Substitutions in a nanobody against bacterial calpastatin

A histidine on a loop of the target stands out at this site, with several nanobody side chains gathered around it. The target is a bacterial protein annotated as calpastatin, possibly one domain of it. All structures and binding effects here come from computation, not experiment.

Target sequence: MSTPDEFAHFISAQNPIYGRVLEELRQGDKRSHWMWFIFPQLKGLGRSETARRYALDSLEQAERYLQHPELGPRLRECTETVMQAPEHKSAEQIFGDPDYLKFRSSMTLFDQCEPNGTFRQALDRFYDSQPDLRTLELIGRV

Starting nanobody: EVQLVESGGGLVQAGGSLRLSCVASGITLSDQLMAWYRQPPGNERDWVATIYETSADYADSVKGRFTVSRDNAKNTLYLQMNSLEPEDTATYYCWDITRNIWGQGTLVTVSS

Here is the predicted structure of the unmutated complex.
Amino acid sequence: MSTPDEFAHFISAQNPIYGRVLEELRQGDKRSHWMWFIFPQLKGLGRSETARRYALDSLEQAERYLQHPELGPRLRECTETVMQAPEHKSAEQIFGDPDYLKFRSSMTLFDQCEPNGTFRQALDRFYDSQPDLRTLELIGRV
Amino acid sequence: EVQLVESGGGLVQAGGSLRLSCVASGITLSDQLMAWYRQPPGNERDWVATIYETSADYADSVKGRFTVSRDNAKNTLYLQMNSLEPEDTATYYCWDITRNIWGQGTLVTVSS
């Protein structure tokens, strides 16, 4: 499996709407359907075909996602942008149910790849520093 | 063997209406994140609308005029286009975002 093939579908899904994603995150008001491929989570958490298609298979694949020259910077930018949303808004107010749980799962996964950085800061801001235990269990960290 | 086939395009006068269809085979549309895109002559593809389950999102340029829906019994995605403007002239594509599969497109020409 070549490296371009493993993430090509993320690029295809993101490119047409990336500007809209940033606008919604900046305003703290997610209004459109992009959660699966902007804030990916580990496989085994979502049940729909879309959730499985955009799931990351392992911690190692998540590390490769962060190293991707376009996807890594985008994930960091999106995370930083949502942390600039109005301070009074909770993750549930920003993302809605169930997407606010997907955001926690995604930040937990990427905090394991790049500890004590922007992904941890998102967990601190939005979840009282409490990671998604299911994600940690699936990657063998609890 | 997954195929998306668009139809319903044609020539229509400004202010008119058209309904586009996207028929899927080899896949069940109800499980898919689906979109409509359009490509004006000589330009890049532009997002028109996205639908997941029963919830739809629209580009600002078409909001209020276009409606996406799906009929799970017919495995068909629809785009109802009302109050058409010459700027809506484009080849319209349906896209299965989940599987990254595009249809062949159907041409809509809006004359003034």

Numbering runs sequentially along each chain, not by an antibody scheme. The histidine is target His33, contacted by binder Leu33, Thr50, Tyr52 and Asp57. Target Glu49 meets binder Gln32, Thr98 and Arg99. Each variant is made from, and compared with, the best design so far, called the reference, which is initially the starting nanobody.

1. Leu33 to Tyr with Ser55 to Leu is a large predicted loss. In the reference, binder Leu33 in CDR1 nestles against target His33, Trp36 and Thr50, while binder Ser55 only grazes His33. The variant cannot be placed reliably. Tyrosine may be too bulky for that niche, but the two effects cannot be separated.

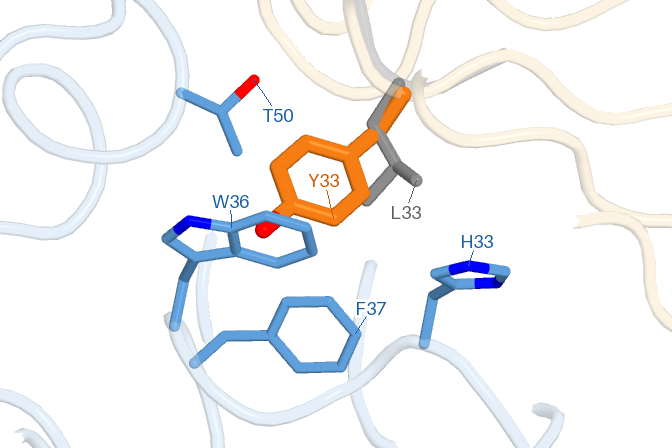
Leu33 to Tyr overlaid on the earlier pose, with the old side chain gray, the new one orange, and target His33, Trp36, Phe37 and Thr50 blue. Dashes in these pictures mark polar contacts in a single prediction; the description keeps to bonds found in a majority of the models.

2. With Gln32 to Leu and Tyr52 to Trp in place, the binder is predicted to bind worse. Binder position 32 trades a hydrogen bond to target Glu49 for simple packing, and leucine is a poor partner for a carboxylate. Binder Trp52 covers target His33, Trp36, Ser48 and Thr50 but lacks the tyrosine's hydrogen bond to Ser48. These losses may outweigh a new bond from the backbone of binder Ser55 to target His33.

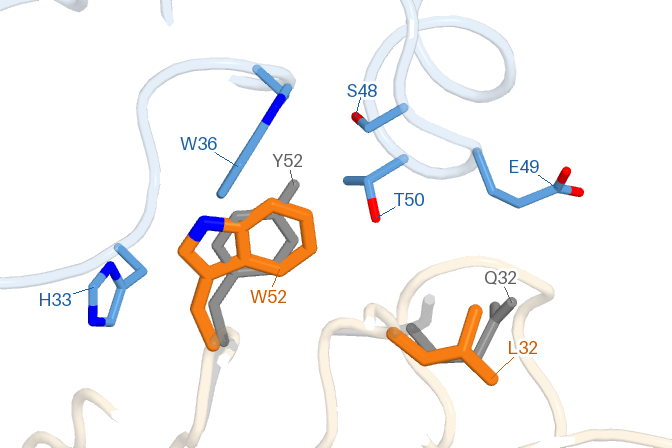
Tyr52 to Trp and Gln32 to Leu, with target His33, Trp36, Ser48, Glu49 and Thr50.

3. After Asp31 to Met, the modelled binder holds on more loosely than the reference. Binder Asp31 merely brushes target Glu49 and Thr50, and the variant has no dependable pose. Removing an acid near Glu49 might seem helpful, so the contacts do not explain this result.

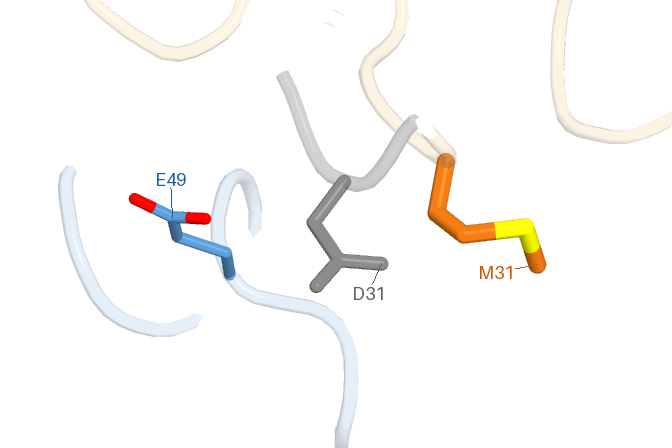
Asp31 to Met beside target Glu49.

4. Ser55 to Val with Arg99 to Asn is expected to weaken the complex. Binder Arg99 in CDR3 forms a salt bridge with target Glu49 that a short, neutral asparagine cannot reproduce. That is a plausible cost, though the new pose is uncertain and valine near target His33 may contribute.

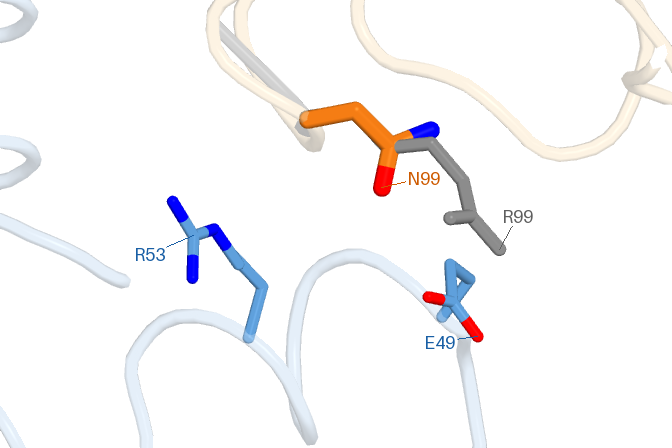
Arg99 to Asn, with target Glu49 and Arg53.

5. The predicted outcome for Tyr58 to Gln is a wash. Binder Tyr58 in CDR2 hardly reaches target Arg20, and glutamine finds no lasting partner. Binder Tyr52 and Asp57 lose some contacts around target Ser32 and His33, without an evident penalty. The reference stays.

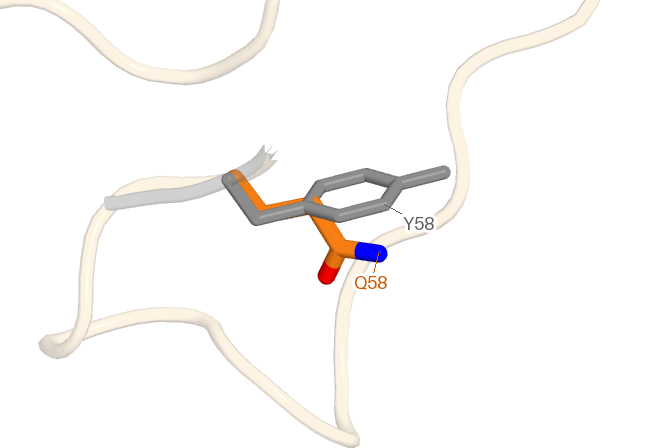
Tyr58 to Gln, with the old binder overlaid on the new pose.

6. With Asp31 to Asn and Tyr52 to Leu, predicted binding is far worse. Leucine has neither the ring that lies against target His33 and Trp36 nor the hydroxyl that bonds to Ser48. No trustworthy pose emerges, and the substitution at binder position 31 may share the blame.

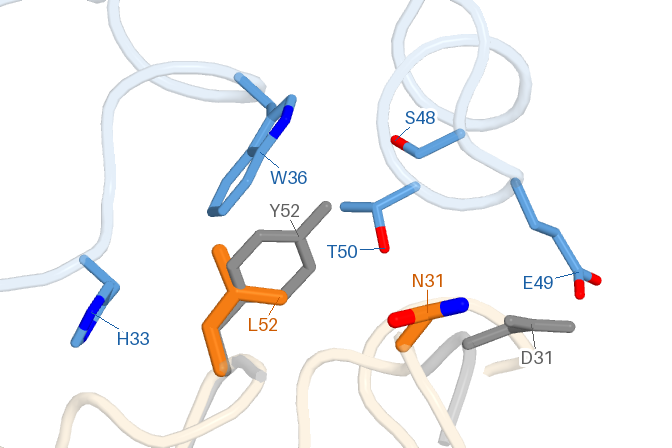
Tyr52 to Leu and Asp31 to Asn overlaid on the earlier pose, with target His33, Trp36, Ser48, Glu49 and Thr50.

7. After Thr98 to Asp and Asn100 to Ser, the computed grip is far looser. Binder Thr98 rests against target Glu49 and Thr50 and hydrogen-bonds to the latter, whereas binder Asn100 just skims target Ser12. The variant's placement is unresolved, but an aspartate beside Glu49 could be repelled.

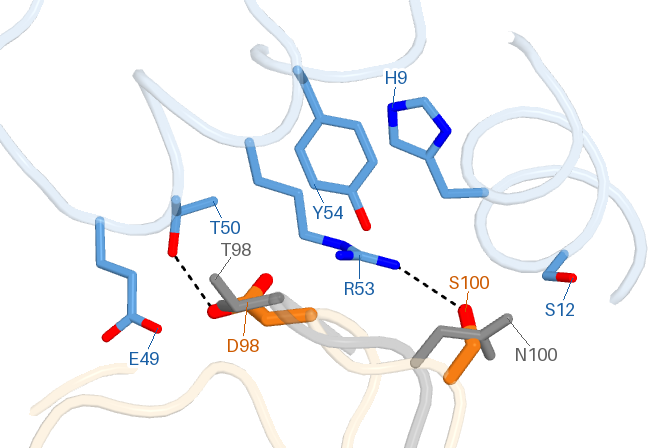
Thr98 to Asp and Asn100 to Ser, with target Ser12, Glu49, Thr50 and Arg53.

8. Ser55 to Thr with Thr98 to Ile is expected to weaken the complex greatly. Isoleucine keeps threonine's branching at binder position 98 but lacks a hydroxyl to offer target Thr50. That explanation is tentative, since position 55 also changes and the pose is unreliable.

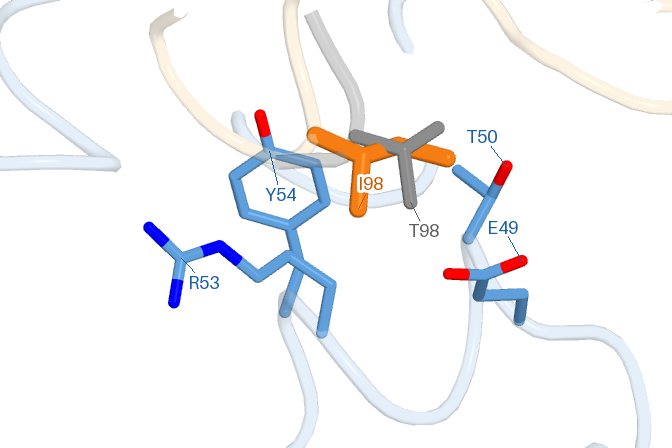
Thr98 to Ile, with target Glu49, Thr50, Arg53 and Tyr54.

9. Tyr52 to Trp alone comes out about even in predicted binding, and is not kept. The tyrosine touches target His33, Trp36 and Ser48, while tryptophan here makes no consistent contact, so the contacts do not explain the tie. It does suggest that Gln32 to Leu contributes to the loss in variant 2.

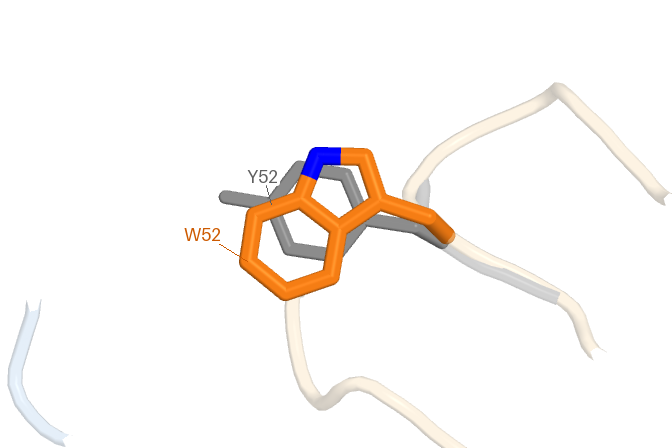
Tyr52 to Trp, with the old binder overlaid on the new pose.

10. With Asp57 to Ile and Arg99 to Gly, the binder is predicted to bind far worse. The substitutions remove the side chains that hydrogen-bond to target His33 and pair with target Glu49, and glycine may also loosen CDR3. Either substitution could be why no clear pose is found.

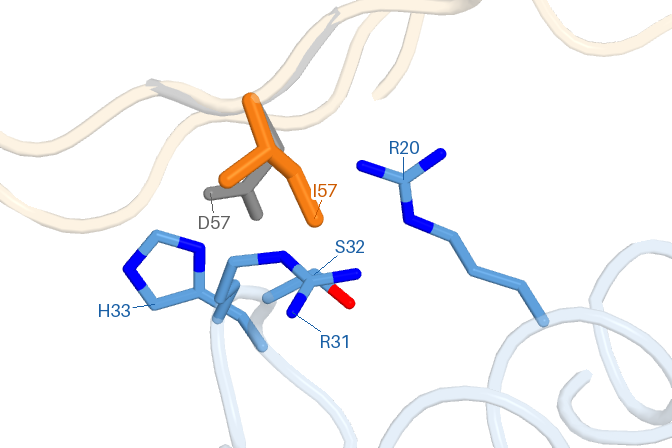
Asp57 to Ile overlaid on the earlier pose, with target Arg20, Arg31, Ser32 and His33.

11. After Asn100 to Ser alone, the modelled binder holds on more tightly. Where asparagine only skims target Ser12, serine hydrogen-bonds to target Arg53, perhaps because the shorter side chain fits better against that helix. This also points to Thr98 to Asp as the problem in variant 7. The Ser100 design becomes the reference.

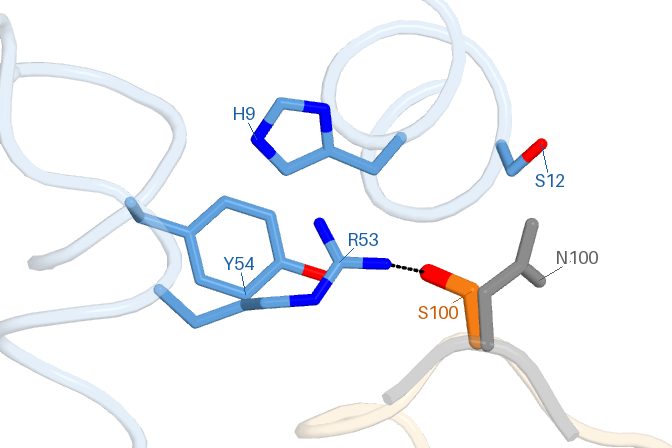
Asn100 to Ser, with target His9, Ser12, Arg53 and Tyr54.

12. Gln32 to His with Asp57 to Ser is expected to strengthen the complex. In the current reference, binder Gln32 has only slight contact with target Glu49, whereas histidine both leans on it and hydrogen-bonds to it. Binder Ser57 preserves the aspartate's contact with target Ser32 and its bond to His33. The visible gain is at position 32, but neither substitution is tested alone. Both are carried forward alongside Ser100.

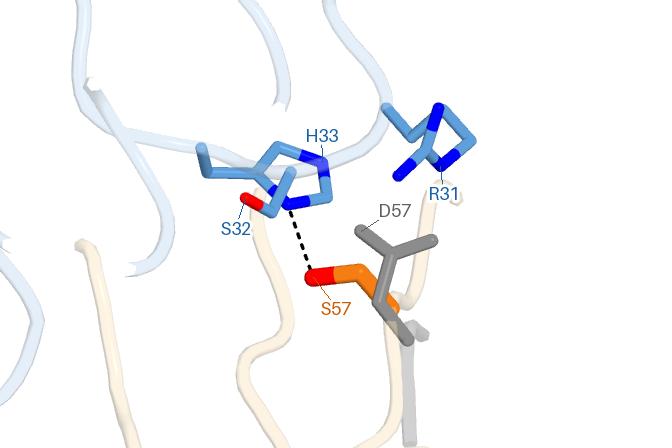
Asp57 to Ser, with target Arg31, Ser32 and His33.

13. Ile97 to Gln with Arg99 to Tyr is a large computed loss. Binder Gln97 keeps the backbone bond to target Tyr54 and reaches Phe37 and the Ala13 backbone, but gives up packing against Tyr54. Binder Tyr99 touches target Glu49 and Arg53, replacing the salt bridge with a hydrogen bond. Binder Ser100 also loses its bond to Arg53. The new contacts, including some elsewhere, apparently do not repay these losses.

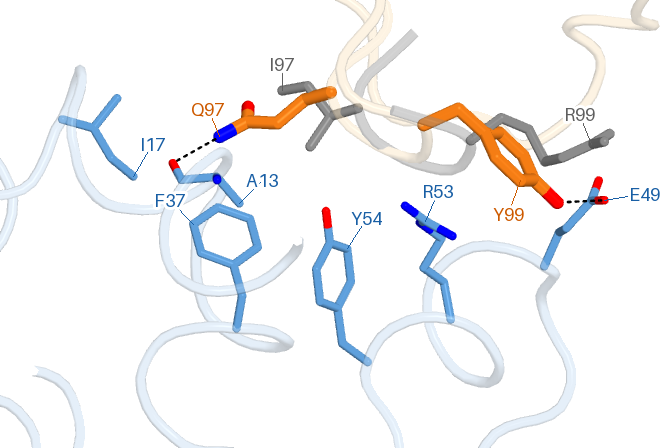
Ile97 to Gln and Arg99 to Tyr, with target Ala13, Phe37, Glu49, Arg53 and Tyr54.

14. With Ser57 to Gln and Ser100 to Arg, expected binding is far worse. The two binder serines hydrogen-bond to target His33 and Arg53, respectively. Longer side chains may crowd both spots, and arginine would bring positive charge beside Arg53, though there is no reliable pose to confirm either idea.

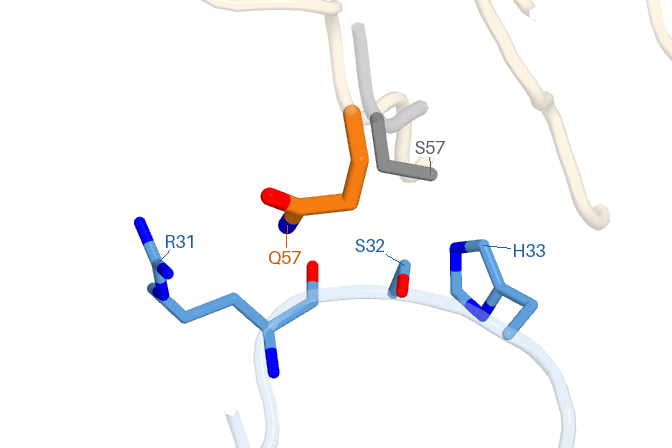
Ser57 to Gln, with target Arg31, Ser32 and His33.

15. After Tyr52 to Gln, the predicted hold is far looser. Binder Tyr52 lies against target His33 and Trp36, and a flexible amide is probably a poor substitute against those rings. The variant's own contacts cannot be assigned.

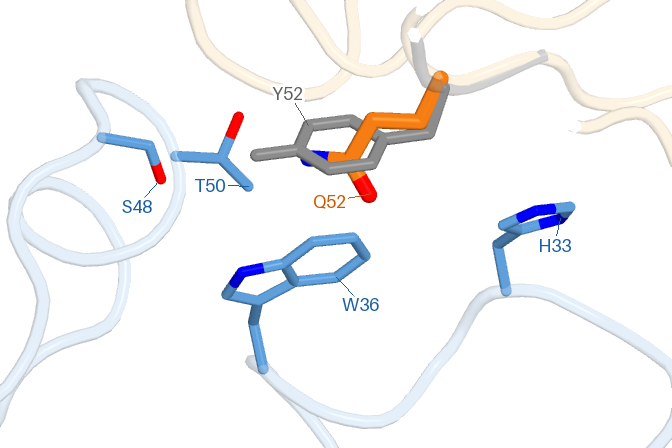
Tyr52 to Gln overlaid on the earlier pose, with target His33, Trp36, Ser48 and Thr50.

16. Tyr52 to Arg is expected to weaken the complex greatly. Arginine can stack on rings such as target His33 and Trp36, yet no convincing pose results. Only tryptophan is tolerated among the replacements tried, which suggests an aromatic preference. Since it ties without steady contact, the ring may also help shape CDR2.

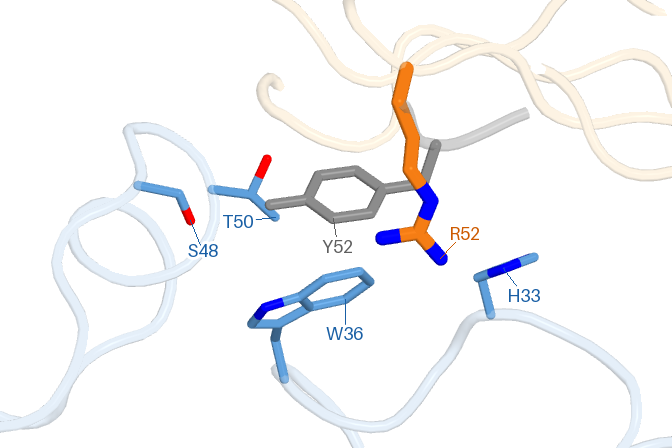
Tyr52 to Arg, with target His33, Trp36, Ser48 and Thr50.

17. Thr98 to Gln is a large predicted loss. Binder Thr98 sits against target Glu49 and Thr50, bonding to Thr50 and, through its backbone, to Arg53. Glutamine is polar but longer, and leaves the pose undetermined. Together with the aspartate and isoleucine variants, this suggests a spot suited to a compact, neutral side chain with a hydroxyl.

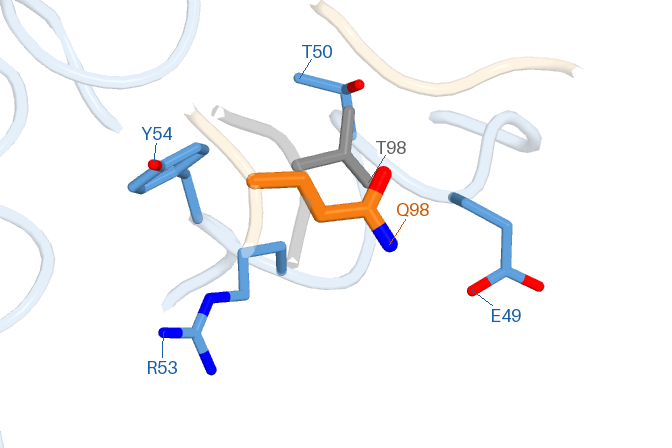
Thr98 to Gln, with target Glu49, Thr50, Arg53 and Tyr54.

The best design overall is variant 12, carrying Gln32 to His, Asp57 to Ser and Asn100 to Ser. It is predicted to bind far better than the start, with moderate confidence in the modelled interface.

Final nanobody: EVQLVESGGGLVQAGGSLRLSCVASGITLSDHLMAWYRQPPGNERDWVATIYETSASYADSVKGRFTVSRDNAKNTLYLQMNSLEPEDTATYYCWDITRSIWGQGTLVTVSS

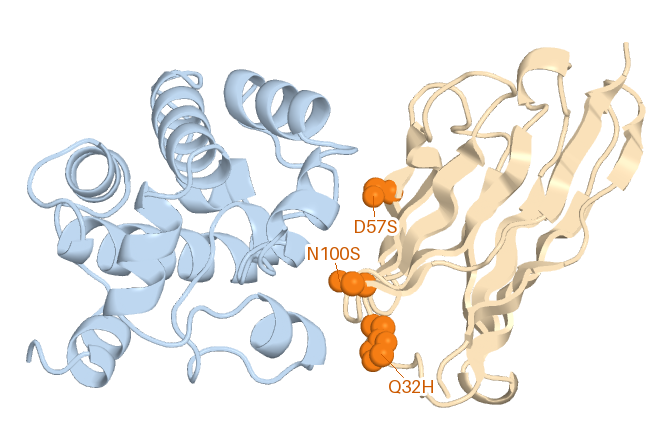
The final complex, with the target pale blue, the binder pale orange and the side chains that differ from the start as orange spheres.

Around target His33 and Trp36, the predictions favor an aromatic residue at binder position 52, with Leu33 and small polar side chains at 55 and 57, although those three are only varied in pairs. Along target Glu49 to Tyr54, they favor a hydrogen-bond donor such as histidine at binder position 32, hydrophobic Ile97, Thr98, a positive charge at 99 and serine at 100. Single substitutions support Thr98 and Ser100 most directly. Binder Tyr37, Trp47, Thr50 and Trp95 supply further packing but are untested. The predictions argue against non-aromatic residues at 52, methionine at 31, bulk in place of the interface serines, and giving up the salt bridge to target Glu49.